Side-chain changes in a nanobody directed at a Rieske domain-containing protein

The target was a Rieske domain-containing protein from Cytophagales.

Target sequence: MMRKSLFFMLLLGACSSDLSDEAIAPASFPDEVINLNLPAYNDLRTKGWMYINNIGVRGVILYHVPNTQEYYAFERNCTFQPYEACSTVEVHSSGLFMIDPCCSSQFDFSGNPMSAPAVTPLRRYDIGKAGDNTIIITDNIF

Starting nanobody, with each chain numbered sequentially as shown: EVQLVESGGGVVQPGGSLRLSCVASRIDISSHMMAWYRQTPGNQRDWLATIAYRGRTYYADSVKGRFTVSRDNAKNTVYLQMNSLRPEDTALYYCRDWRYGYWGQGTLVTVSS

Here is the predicted structure of the unmutated complex.
Amino acid sequence: MMRKSLFFMLLLGACSSDLSDEAIAPASFPDEVINLNLPAYNDLRTKGWMYINNIGVRGVILYHVPNTQEYYAFERNCTFQPYEACSTVEVHSSGLFMIDPCCSSQFDFSGNPMSAPAVTPLRRYDIGKAGDNTIIITDNIF
Amino acid sequence: EVQLVESGGGVVQPGGSLRLSCVASRIDISSHMMAWYRQTPGNQRDWLATIAYRGRTYYADSVKGRFTVSRDNAKNTVYLQMNSLRPEDTALYYCRDWRYGYWGQGTLVTVSS
């Protein structure tokens, strides 16, 4: 019992042995259809990203790839200690990267970790065009 | 190396039909969201059609009702059936794997009399 903190540190440090998306809870949601012309999505056009709170495990960061008609959908559940209640990724106030304030892991806008302790990319949901001004996010992951 | 290889382009008269194929190698695309684009010189690639997980399909207004996207997972292949072709459909046609961002080399479609 007295080595409990060291045992927990070893268990917490074992992220490498359990680094698949299988460690994050499964998400099941209806296809999220987004009409980019609606005012609710103006932030995506102006800031290049926005939160979609009603899908995913802990929400989704929707990101517009600059100078393209492409988008990424990142699961907000951090890949380090994903069961911790606070393990939720947000866009840093600078707008230049994503960060989990709970563990200080940073991720670029491809979802790849930029800093420890996370070593696994953020879960991404499939997203693509579904109309001239419409995109769709599905619960199919990678 | 991962490759997407488009084929089936050619010269066809207005009102005619063509079927394009996109064969993937060294990557399994069976669960991927896949798309078709086309490009004319000096312009961005224009999105035409998407086939999503479990086979749902979506189309740009300019091709809806004339073009059909489909896939054959056993052949690791995506198709674009193009009917009622018009001169403005003349372009280089590309297949895209959205998941990893791969593009094919393109196949040229020319619609002329």

All structures and effects on binding were computed predictions, not measurements.

The first trial combined A52→T and R99→S, and the predicted consequence for complex formation was a gain. In CDR2, threonine rested against target T138, where alanine had made no steady contact. In CDR3, serine exchanged arginine's salt bridge to target D126 for a hydrogen bond and stayed against target F142, which binder Y100 now also reached. Neither change could be credited alone, and both entered the running best.

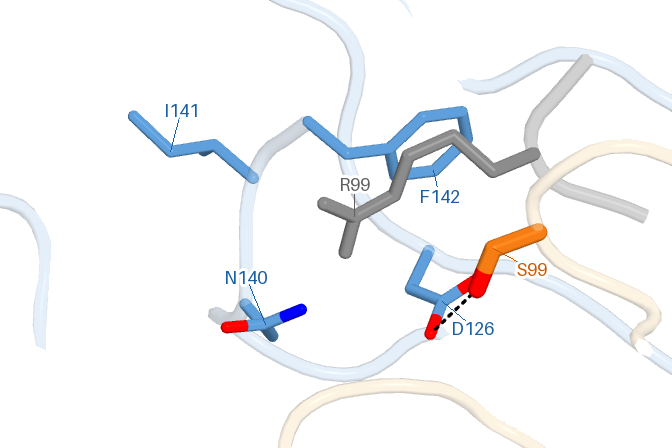
R99→S beside target D126, N140, I141 and F142, with the old side chain gray, the new one orange and target residues blue. Each close-up shows one of several predicted models, with close polar atoms joined by dashes; the text follows the consensus of the predictions, so the two can differ.

With Y58→R and R96→Y in the second trial, predicted affinity fell sharply. Binder Y58, in CDR2, had covered target A130 and I136, while R96, in CDR3, had formed a salt bridge with target E70. The variant could not be placed reliably, so the cost of losing a nonpolar contact and a charge pair could only be inferred. Neither change was kept.

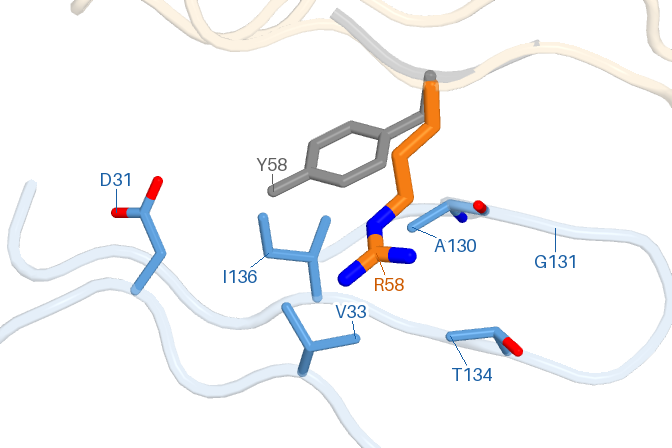
Y58→R, laid onto the earlier design's pose, near target V33, A130 and I136.

In the third trial, the W98→E substitution was roughly neutral for predicted affinity. The CDR3 tryptophan had lain against target G128 and K129, whereas glutamate only grazed target I127. The large ring therefore seemed to contribute little, although it remained in the running best.

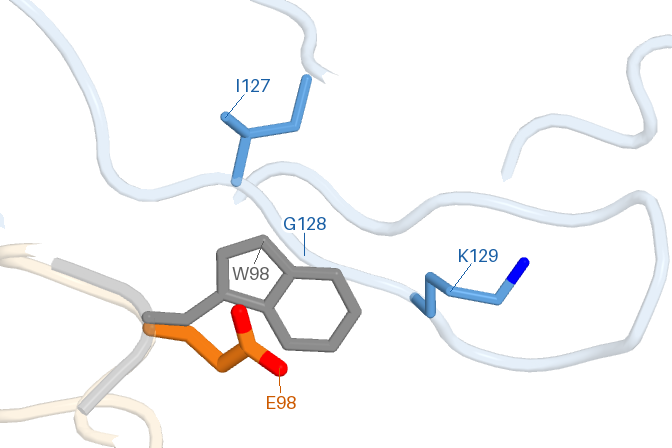
W98→E beside target I127, G128 and K129.

The fourth trial paired T50→L with S99→N, and the computed result was a large loss of binding. Binder T50, in CDR2, had hydrogen-bonded to the backbone of target K129. Leucine, lacking a hydroxyl, leaned on target I136 instead, while asparagine preserved the bond to target D126. Binder W47 also lost target K129, and binder R54 its salt bridge to target D31. Position 50 was the likelier cause, but was not tested alone, and both changes were dropped.

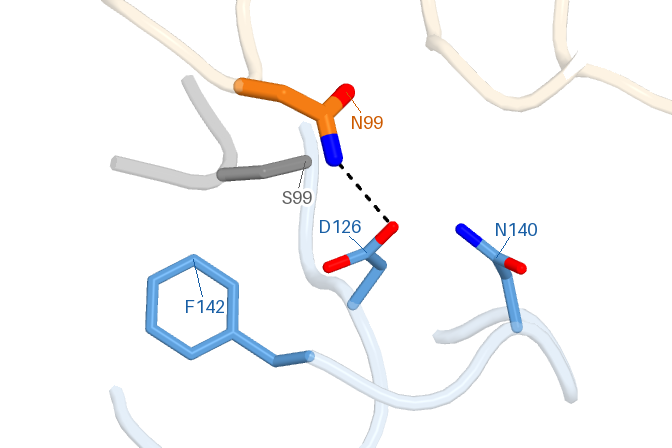
S99→N beside target D126, N140 and F142.

With T50→D and Y58→S in the fifth trial, modelled affinity fell steeply, and no dependable arrangement of the complex emerged. Aspartate may have buried a charge where threonine had bonded to the target backbone, and serine was probably too small to cover target A130 and I136. The running best was unchanged.

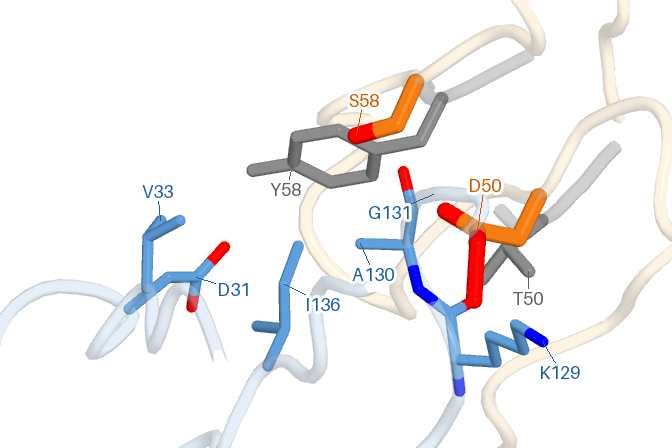
Y58→S and T50→D near target K129, A130, G131 and I136.

The S99→A substitution of the sixth trial enhanced predicted affinity. Alanine gave up serine's hydrogen bond to target D126 but still touched target F142. The hydroxyl was thus dispensable, perhaps because its bond did not repay the cost of shedding water. Alanine was carried forward.

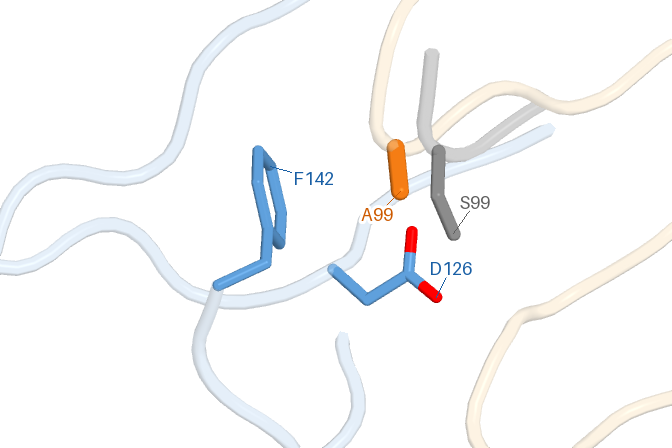
S99→A beside target D126 and F142.

The seventh trial introduced M33→V and R96→N, and the predicted consequence was a large loss. In CDR1, methionine had stretched across target D126, I127, G128 and I136, with a backbone hydrogen bond to D126. The shorter valine reached only G128, and neutral asparagine did not replace the salt bridge to target E70. Either loss could have mattered, and the pair was rejected.

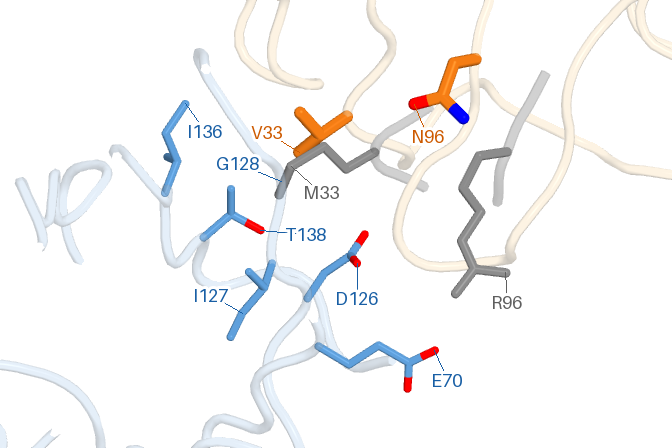
M33→V and R96→N with target E70, D126, I127, G128 and I136.

With M33→R and R96→H in the eighth trial, expected affinity dropped far below that of the running best. No trustworthy structure was available to explain this. Plausibly, arginine brought charge to a largely nonpolar patch, while histidine, shorter and mostly uncharged, was a poor partner for target E70. Both were discarded.

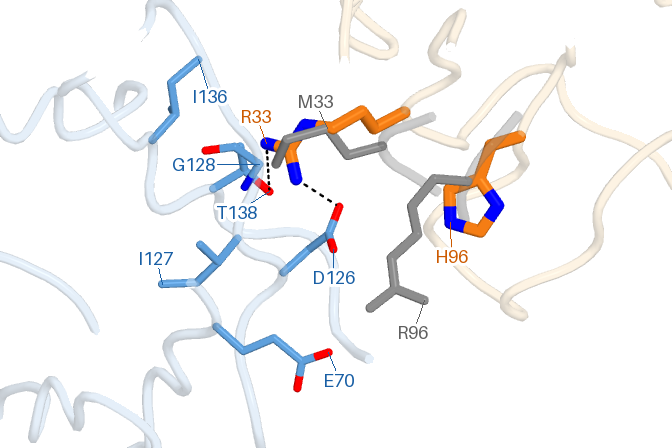
M33→R and R96→H with target E70, D126, I127, G128 and I136.

In the ninth trial, R56→M and R96→K together had little effect on predicted affinity. Binder residue 56, in CDR2, only brushed target D31 before and after. Lysine maintained the salt bridge to target E70, suggesting that either long, positive side chain could serve at position 96. The running best retained both arginines.

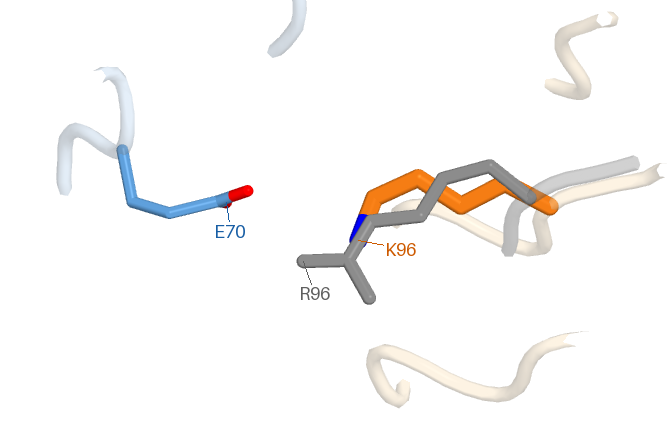
R96→K beside target E70.

The tenth trial made M33→V alone, and the computed outcome was a large loss. Even with binder R96 intact, the complex could not be modelled with confidence. Valine is hydrophobic but short and branched, so methionine's flexible reach from target D126 to I136 appeared to be what counted. Methionine stayed.

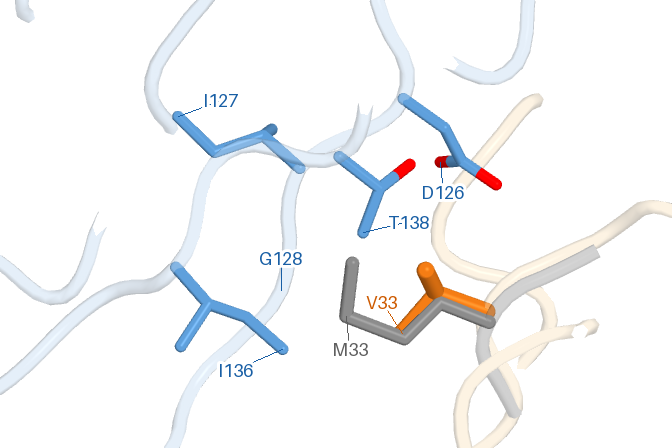
M33→V among target D126, I127, G128, I136 and T138.

With A99→L in the eleventh trial, predicted affinity stayed about where it was. Leucine kept the contact with target F142, added target D126 and I141, and made a backbone hydrogen bond to target R124. Elsewhere, binder S31 gained a hydrogen bond to target N140, and binder M33 traded target G128 for T138. The broader contact brought no evident advantage, and alanine was retained.

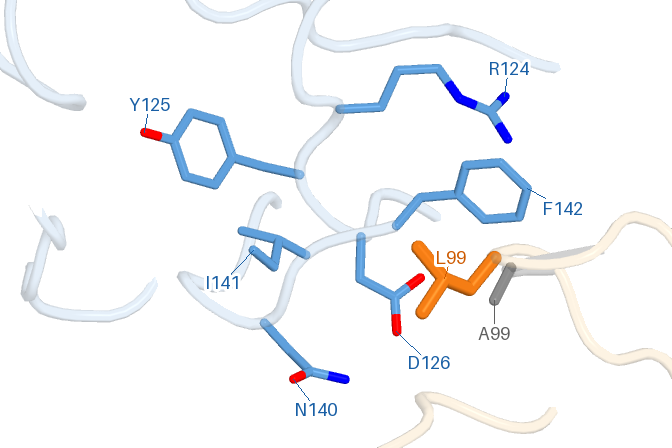
A99→L among target R124, D126, I141 and F142.

The R96→F substitution of the twelfth trial greatly reduced predicted affinity and was not adopted. Phenylalanine lost the salt bridge to target E70 and found no other steady partner. Binder W47 and R54 also lost their respective links to target K129 and D31, hinting at a wider shift. Together with the tolerance of lysine, this single change pointed to a need for positive charge at position 96.

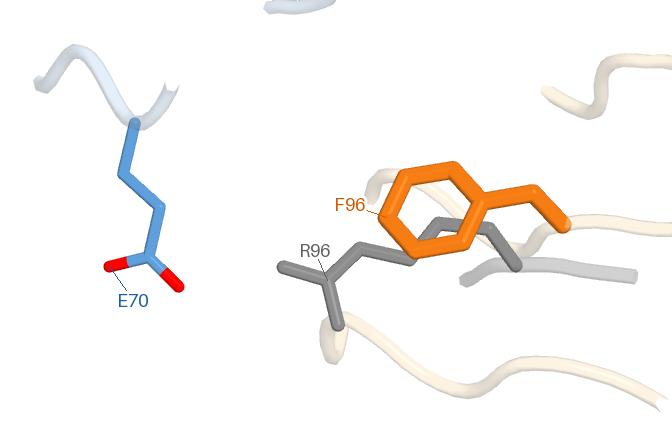
R96→F beside target E70.

The thirteenth trial made A99→I, and the consequence for modelled binding was a large loss. Isoleucine touched target D126 as well as F142, but binder Y100 no longer reached F142. Since leucine had been tolerated, size alone was an unlikely cause. Branching next to the backbone may instead have disturbed the CDR3 loop. Alanine again remained.

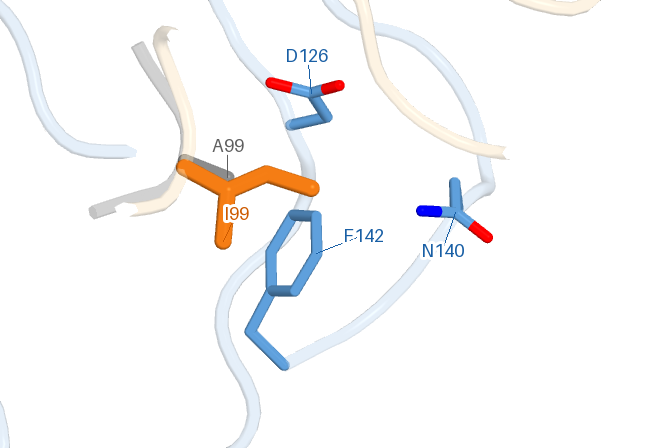
A99→I beside target D126, N140 and F142.

With M33→G and Y100→F in the fourteenth trial, predicted affinity fell markedly. Glycine preserved the backbone hydrogen bond to target D126 but none of methionine's packing, and phenylalanine lost tyrosine's contact with target F142. Binder W98 shifted from target K129 toward D126 and I127. The earlier valine result made position 33 a likely contributor, leaving the role of the tyrosine hydroxyl unresolved. Neither change was kept.

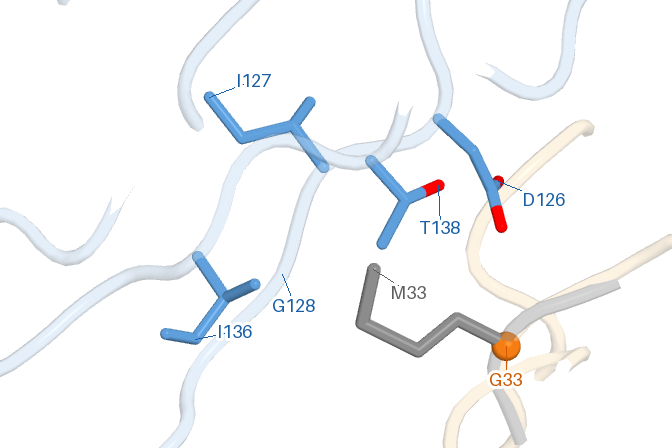
M33→G among target D126, I127, G128, I136 and T138.

In the fifteenth trial, the R54→Q substitution strongly reduced predicted affinity. This CDR2 arginine had formed salt bridges with target D31 and D139, whereas glutamine scarcely reached D31. A shorter, neutral side chain apparently could not hold these acidic loop residues, and arginine was retained.

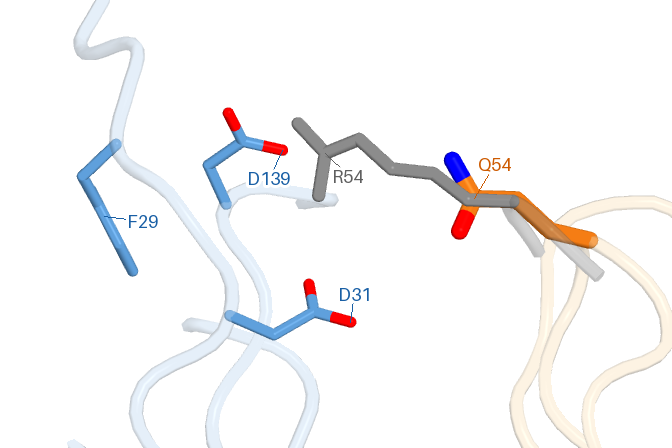
R54→Q beside target F29, D31 and D139.

The sixteenth trial made W98→Y, and the predicted consequence was a gain. Where tryptophan had simply rested on target G128 and K129, tyrosine lay against I127 and G128 and hydrogen-bonded to the K129 backbone. Binder S31 also gained a hydrogen bond to target N140, binder M33 reached target T138, and binder R54 bonded to the backbone of target F29. A smaller ring bearing a hydroxyl seemed to suit this strand by combining packing with a polar anchor, and the change was kept.

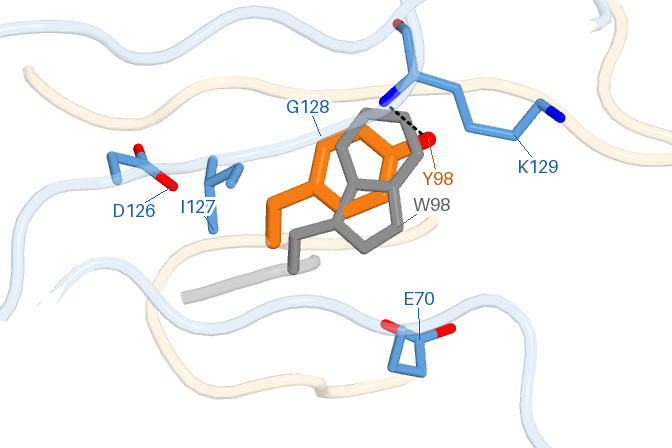
W98→Y near target E70, D126, I127, G128 and K129.

The best design overall carried A52→T, W98→Y and R99→A, the last reached by way of serine. Its interface was modelled with confidence, and it was predicted to bind far better than the starting nanobody.

Final sequence: EVQLVESGGGVVQPGGSLRLSCVASRIDISSHMMAWYRQTPGNQRDWLATITYRGRTYYADSVKGRFTVSRDNAKNTVYLQMNSLRPEDTALYYCRDYAYGYWGQGTLVTVSS

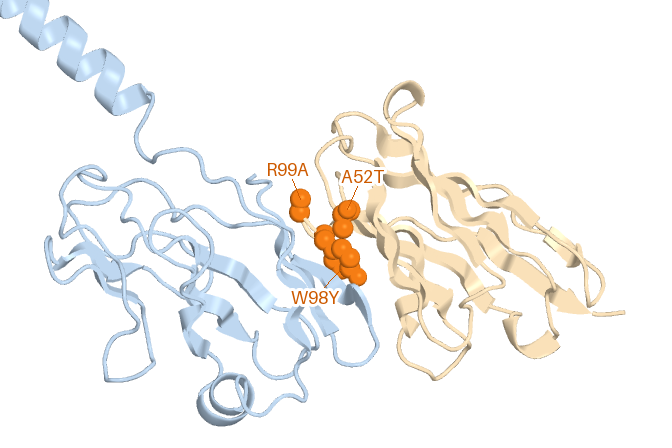
The whole final complex, with the target pale blue, the binder pale orange and side chains that differ from the start as orange spheres.

Overall, the predictions favored a binder that covered the target strands around I127 to G131 and I136 while offering positive charge to nearby acidic loops. The clearest requirements were a long, flexible methionine at binder position 33, arginine at 54 facing target D31 and D139, and arginine or probably lysine at 96 facing target E70. Tyrosine did best at 98, bonding to the target backbone, as did alanine at 99, where leucine was about equal. Binder T50 supplied another hydrogen bond to the backbone, and T52, Y58 and Y100 supplied packing, although these four were only changed alongside other positions. The predictions argued against shortening residue 33, removing the charge at 54 or 96, placing isoleucine at 99, or assuming that extra contacts would mean tighter binding.